# Tuning an antibody against an Mrr-like domain

The target is an Mrr-like N-terminal domain-containing restriction system protein from candidate division MSBL1, possibly just one domain of it. The site centers on a strand and the loop that follows it, with helical residues alongside.

Target sequence: MHVASPNEYKEFRNTIKEVLSSAEEPMTWTEIKKKAKLKQKVPNNVWVRKMEKDIGLVRERSPKGTIWRLE

Starting antibody Fv: VH: QVQLPESGPRLVKPSETLSLTCSVSGESISTSGITWTWIRQHPGKGLEWIGNINYTGRTHYSPSLKTRLTISIDTSKNQFYLRLNSATAADTAVYYCAREDIQDDEDRDSYRFTDVWGQGTTVTVSS VL: DIVMTQSPLSLPVTPGEPASISCRSSQSVLSSDGNYNLDWYLQKPGQSPQLLIYLASNRYSGVPDRFSGSGSGTYFTLKISRVEAEDVGVYYCMQRWGYTTTFGQGTKVEIK

Predicted structure:
């Protein structure tokens, strides 16, 4: 079983931060996957919860569905 | 476990401000991903969503109540509040505070639902 | 504001029989992520509402499989394949598209 290293989380986190920081509007997970060319089907829940604390990630309702943004 | 007791005056006179407190216990009100919500239920009628607030103070209000409505939060007291100005008899209801959480699922996108409700407090607007 | 209209508003049932409740929204509740933002709640007598179905068709954890949801566009249905005595209460559809939430009027299910 592969155990995620701190570098794998850090790389994912930095990718998400870069994508959201450069976006003109908040993005859905599907939009983030497309822009960052991520292959994972769903967000990693452990990493998402960690990013909420580490980079101020917020997920909230919108007409697009659940959007991601940085506080 | 999370509990959301509501408190405040049970009788409010017409034209006065209806004010309620929700005291969050069992978790921090500053939990990311959570939206704290007010919902009411009128006598003999159904549920009506009032509005919500997150820990940063961002709110969304029911359009029908927006002009009279203020929802606020005090993270140091682990409480959030409802103020409804210019009360009328139509504001008589059971008021619930509630938690709207986000659930991540490996097989589908994230979804939101209201999973914890307070016990409700009855507020009567009458002279 | 999105108006949710339930039918019927009162539904007397005999245990063991099926039940069906419909909900119509005044506009689409489809978000661009492809999900219908329509949930079903049950409020049993003397209790707070509990979630049954989310995103039109998904059963919440612990909800018996006799409950099912379906629909698309602006028309949605909750079905109970065989009603049990514990299923009595008021059923609400609820939309949460965008930033606000609207409940239907409720359907009171009771044993006749």

Numbering is sequential along each chain. Antibody residues are marked heavy or light, and unmarked residues belong to the target. All structures and binding effects here are computed, and only experiments could confirm them.

Each variant is compared with the parent, the best design so far, beginning with the starting Fv.

## 1. Heavy 54 and 102, light 98

Heavy Asn54 to Glu, heavy Ile102 to Glu and light Gly98 to Ile are predicted to weaken binding greatly. In the parent, heavy Ile102 lies against Arg59, the light Gly98 backbone hydrogen-bonds to Arg61, and heavy Asn54 has no lasting contact. Lost packing or crowding near Arg61 could be responsible, but the variant cannot be placed reliably. The parent stays.

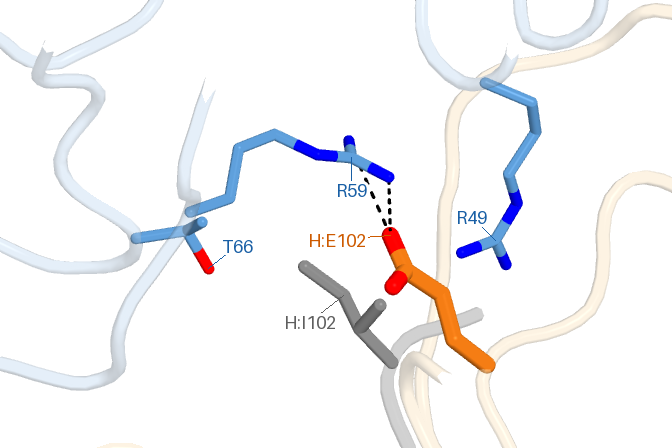
Heavy Ile102 to Glu near Arg49, Arg59 and Thr66, with the old side chain gray, the new one orange and target residues blue. These views use one predicted model apiece and draw its polar contacts as dashes; the text follows the consensus of the predictions, so the two can differ.

## 2. Heavy 105, 108 and 110, light 99

Heavy Asp105 to Asn, heavy Arg108 to Ser, heavy Ser110 to Ile and light Tyr99 to Ile rank far lower. The first two positions contribute little contact. Heavy Ser110, however, hydrogen-bonds to Arg59, and light Tyr99 covers Arg61, Ser62 and Pro63. Isoleucine offers neither a hydroxyl nor a ring, a plausible cost, though the new pose is uncertain. The parent is kept.

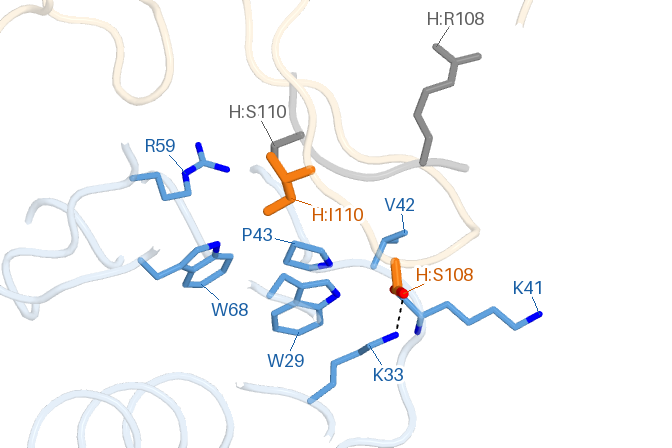
Heavy Ser110 to Ile and heavy Arg108 to Ser near Trp29, Val42 and Arg59.

## 3. Heavy 32 and 102, light 31 and 99

With heavy Ser32 to Glu, heavy Ile102 to Val, light Ser31 to Thr and light Tyr99 to Leu, predicted affinity is lower. Heavy Ser32 sits against Glu52, which could repel a glutamate, while valine and leucine offer less surface to Arg59 and Pro63. Light Ser31 only grazes the target. No dependable pose settles the cause, and the variant is dropped.

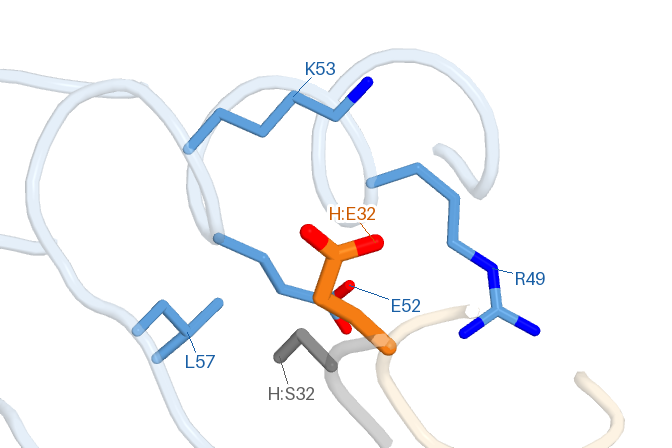
Heavy Ser32 to Glu near Arg49, Glu52 and Leu57.

## 4. Heavy 110, light 99

Heavy Ser110 to Arg with light Tyr99 to Ile is predicted to bind far worse. The ring over Pro63 disappears, and a long, positive side chain replaces the serine bonded to positive Arg59. Either could hurt, but the binding geometry is unresolved. Neither is kept.

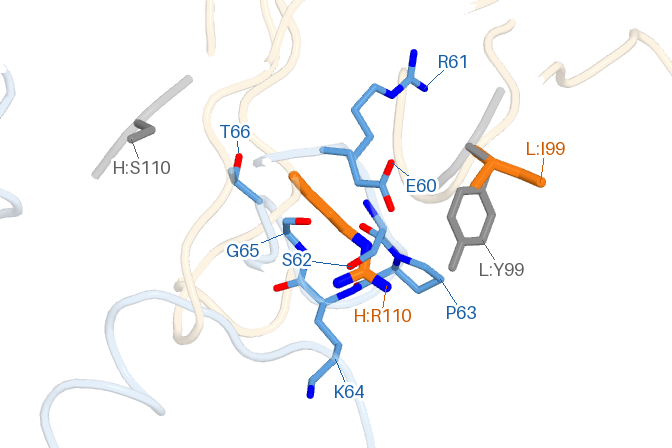
Light Tyr99 to Ile and heavy Ser110 to Arg, laid onto the parent's pose near Arg61, Pro63 and Thr66.

## 5. Light 32 and 96

Light Ser32 to Gly and light Arg96 to Ile leave predicted affinity about unchanged. Glycine gives up the serine's hydrogen bond to the Lys64 backbone. Light Ile96 retains the backbone bond to Arg61 and adds packing there. Heavy-chain contacts also shift, so gains and losses may cancel. The parent stands.

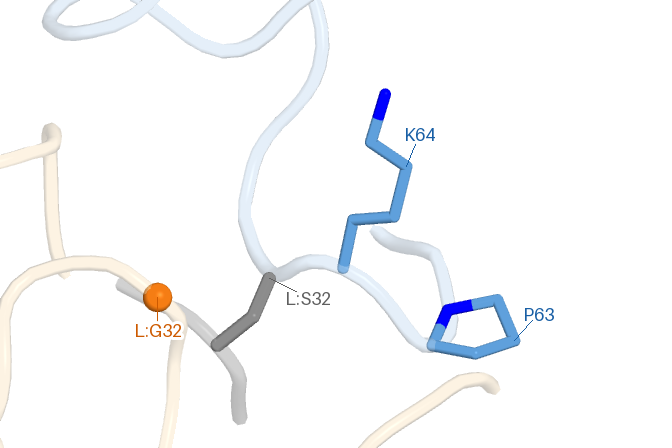
Light Ser32 to Gly beside Pro63 and Lys64.

## 6. Heavy 105, 108 and 112, light 100

Heavy Asp105 to Ser, heavy Arg108 to Lys, heavy Arg112 to Phe and light Thr100 to Val are predicted to strengthen binding. Heavy Phe112 loses the arginine's hydrogen bond to the Arg59 backbone but spreads across Glu60, Arg61 and Thr66. Broader packing and less positive charge beside Arg61 may help, although no mutation is isolated. Heavy Ser105 and Lys108 only brush Val42, and light Val100 loses a backbone bond to Arg61. This variant becomes the parent.

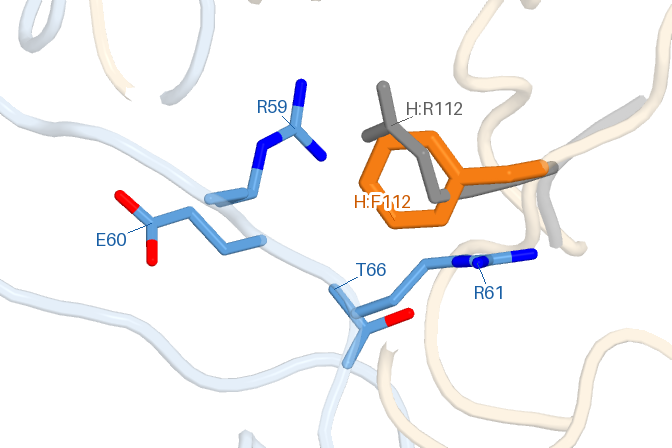
Heavy Arg112 to Phe among Arg59, Glu60, Arg61 and Thr66.

## 7. Heavy 54, 108 and 112, light 31

Heavy Asn54 to His, heavy Lys108 to Gly, heavy Phe112 to Tyr and light Ser31 to Gly rank lower. Heavy His54 and Tyr112 each gain a hydrogen bond to the Arg59 backbone, while heavy Ile102 loses one to Arg49 and light Arg96 to Arg61. New bonds need not bring a net gain, and the glycines may also loosen their loops. The parent remains.

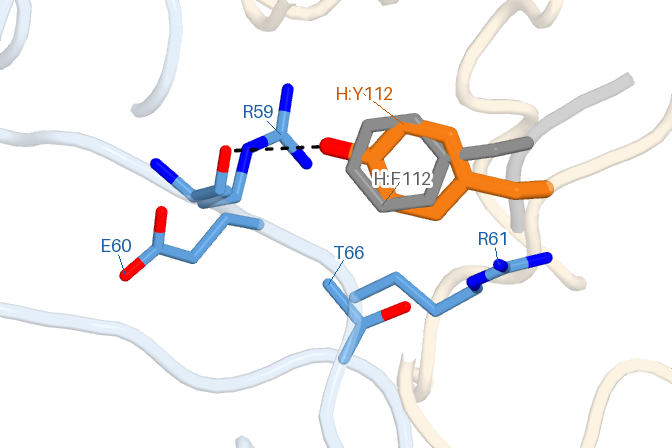
Heavy Phe112 to Tyr near Arg59, Glu60, Arg61 and Thr66.

## 8. Heavy 106, light 33 and 101

Heavy Glu106 to Pro, light Asp33 to Tyr and light Thr101 to Val rank about level with the parent. Light Tyr33 exchanges a backbone bond with Lys64 for a bond to the Thr30 backbone, and light Val101 lacks the hydroxyl that bonded to Arg61. Heavy Pro106 stays peripheral. New bonds from heavy Asp109 to Thr66 may compensate. None is carried forward.

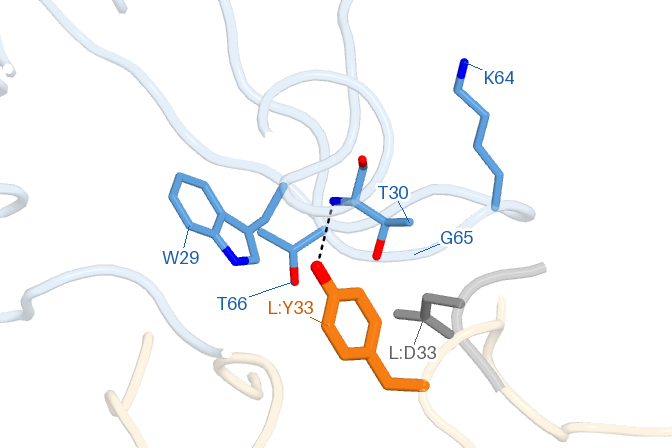
Light Asp33 to Tyr near Thr30, Lys64 and Thr66.

## 9. Heavy 32, 55 and 112, light 101

Heavy Ser32 to Gly, heavy Tyr55 to Arg, heavy Phe112 to Leu and light Thr101 to Gly make little predicted difference. Leucine packs only against Arg61, and the glycines give up contacts with Arg49, Glu52 and Arg61. Heavy Arg55 reaches the backbones of Glu52 and Leu57 with hydrogen bonds, perhaps offsetting those losses. The parent is retained.

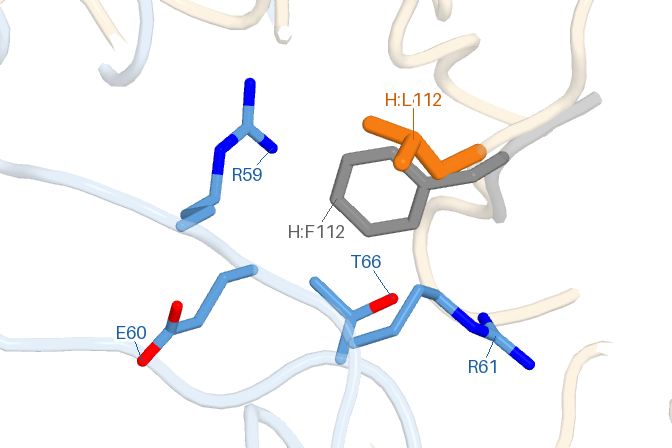
Heavy Phe112 to Leu near Glu60, Arg61 and Thr66.

## 10. Heavy 58 and 107, light 36

Heavy Arg58 to Pro, heavy Asp107 to Tyr and light Tyr36 to Thr are predicted to bind better. Heavy Arg58 forms a salt bridge with Glu60 but also lies near Arg69. Proline removes the attraction and the repulsion together, possibly a favorable trade. Heavy Tyr107 merely skims Val42 and light Thr36 makes no steady contact, so the contacts explain little of the gain. This is the new parent.

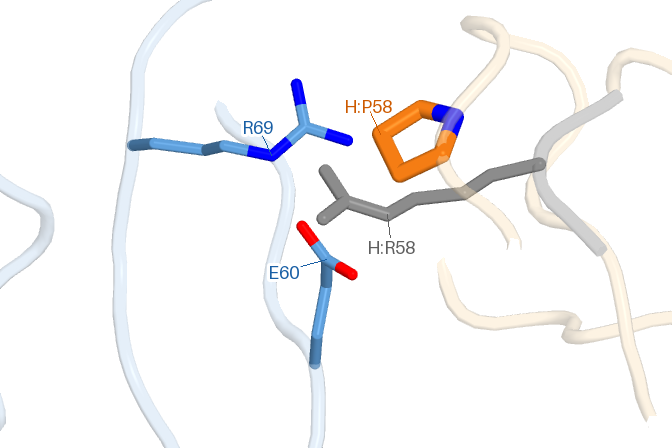
Heavy Arg58 to Pro near Glu60 and Arg69.

## 11. Heavy 104, light 99

Heavy Asp104 to Glu and light Tyr99 to Thr rank far lower. Glutamate keeps the charge and the packing on Asn45, yet loses the salt bridges to Arg49 and Arg59, suggesting that length matters here. Threonine meanwhile gives up the tyrosine's packing from Arg61 to Pro63. Either loss could dominate, and both mutations are discarded.

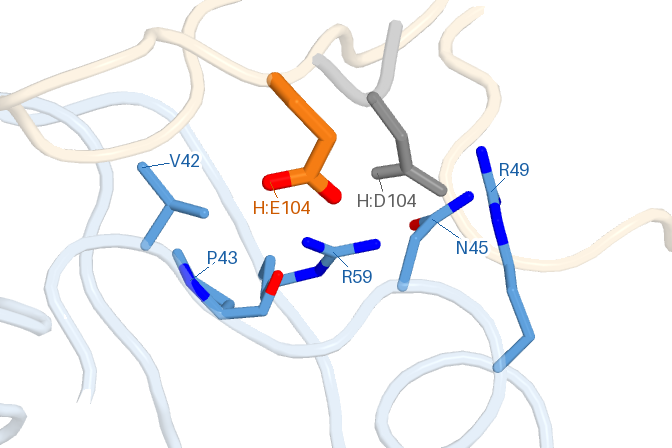
Heavy Asp104 to Glu near Asn45, Arg49 and Arg59.

## 12. Heavy 32 and 106, light 99

Predicted affinity is much lower with heavy Ser32 to Gly, heavy Glu106 to Asp and light Tyr99 to Ser. Heavy Gly32 trades packing on Glu52 for a backbone bond to Arg49, and heavy Asp106 remains marginal. Light Ser99 hardly reaches Arg61. Since heavy Gly32 also appears in the neutral variant 9, the missing ring is the likelier cause. The parent stays.

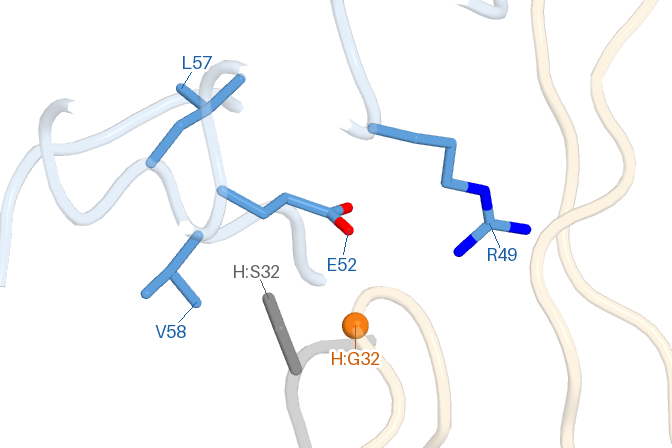
Heavy Ser32 to Gly near Arg49, Glu52 and Leu57.

## 13. Heavy 29, 55 and 105, light 99

Heavy Ile29 to Val, heavy Tyr55 to His, heavy Ser105 to Asp and light Tyr99 to Ser are predicted to weaken binding sharply. Heavy position 29 stays out of contact, heavy His55 loses the tyrosine's hold on Glu71, and heavy Asp105 loses a backbone bond to Asn45. Light Ser99 again leaves Ser62 and Pro63 without the ring's packing. The variant is set aside.

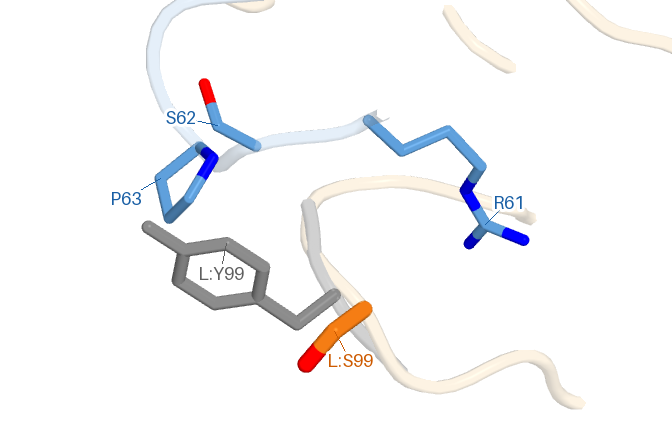
Light Tyr99 to Ser beside Arg61, Ser62 and Pro63.

## 14. Heavy 112, light 98

Heavy Phe112 to Trp with light Gly98 to Trp ranks far lower. Both parent residues contact Arg61, through the ring and the backbone respectively. Tryptophans may overcrowd this spot, though no trustworthy pose is available to show it. Neither is adopted.

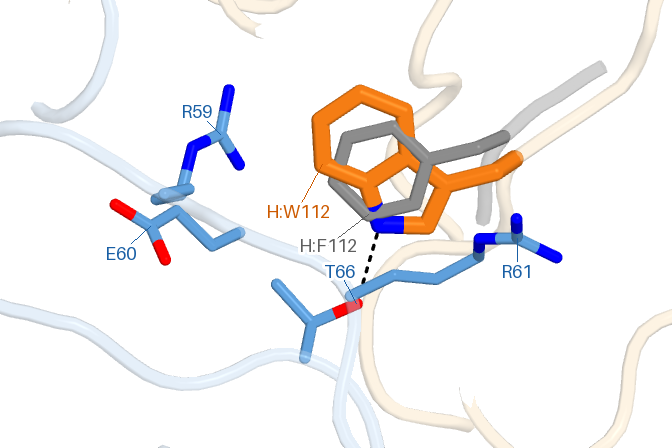
Heavy Phe112 to Trp near Glu60, Arg61 and Thr66.

## 15. Heavy 107 and 109

Heavy Tyr107 to Ile and heavy Asp109 to Ile are predicted to bind better. The aspartate only grazes Trp29, whereas heavy Ile109 packs against it, a natural pairing of nonpolar surfaces. Heavy Ile107 lightly touches Lys41 and Val42, and heavy Tyr55 and Thr56 settle onto Val58. The Trp29 contact is a plausible contributor, though not tested alone. Both mutations enter the parent.

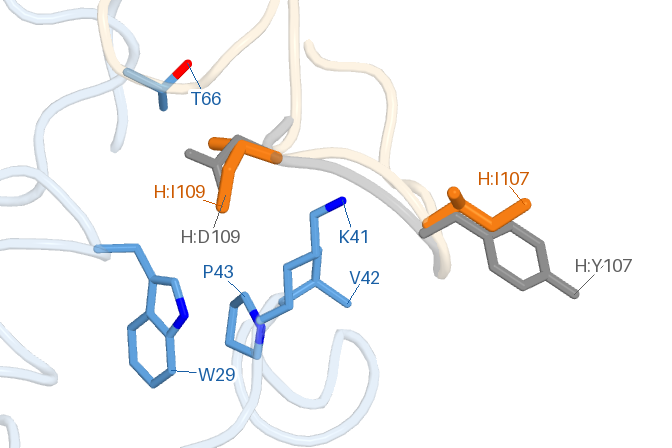
Heavy Asp109 to Ile and heavy Tyr107 to Ile near Trp29, Lys41 and Val42.

## 16. Heavy 55 and 110, light 96

Heavy Tyr55 to Asn, heavy Ser110 to Leu and light Arg96 to Gly give much lower predicted affinity. The ring against Val58 and the hydroxyl bonded to Arg59 are removed, and glycine may loosen the light-chain backbone that meets Arg61. The pose is too uncertain to separate these ideas. The parent is unchanged.

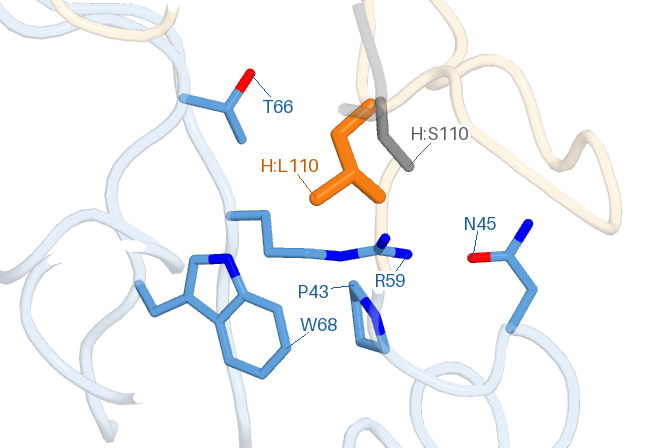
Heavy Ser110 to Leu near Asn45, Arg59 and Thr66.

## What this target wants

The best design is variant 15, which also carries the mutations of variants 6 and 10. It ranks far higher than the start and has a confidently predicted interface.

Final Fv: VH: QVQLPESGPRLVKPSETLSLTCSVSGESISTSGITWTWIRQHPGKGLEWIGNINYTGPTHYSPSLKTRLTISIDTSKNQFYLRLNSATAADTAVYYCAREDIQDSEIKISYFFTDVWGQGTTVTVSS VL: DIVMTQSPLSLPVTPGEPASISCRSSQSVLSSDGNTNLDWYLQKPGQSPQLLIYLASNRYSGVPDRFSGSGSGTYFTLKISRVEAEDVGVYYCMQRWGYVTTFGQGTKVEIK

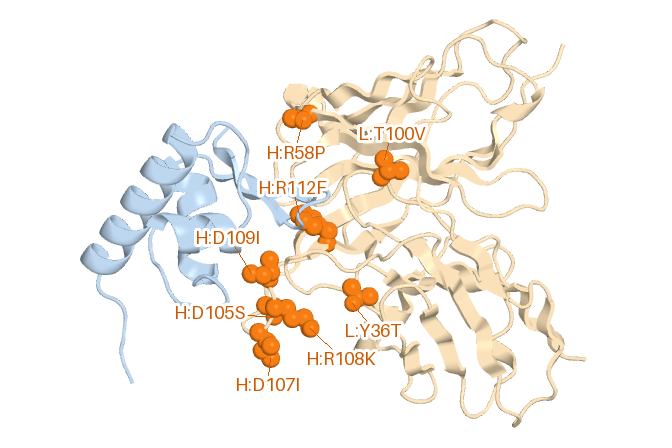
The final complex, with the target pale blue, the antibody pale orange and side chains that differ from the start as orange spheres.

The predictions favor acidic partners for the target's arginines: a short Asp at heavy 104 for Arg49 and Arg59, and Glu at heavy 100 for Arg61. They also favor packing from Tyr at light 99 and Trp at light 97 on Pro63, Phe at heavy 112 across Glu60, Arg61 and Thr66, Ile at heavy 102 on Arg59, and Ile at heavy 109 on Trp29. Small residues suit heavy 110, where Ser bonds to Arg59, and light 98, where the Gly backbone meets Arg61.

The predictions argue against replacing light Tyr99 or enlarging heavy Ser110 or light Gly98, since every such variant ranks lower. Positive charge beside Arg61 or Arg69 also looks unhelpful. Because mutations always come in groups here, each preference remains an inference.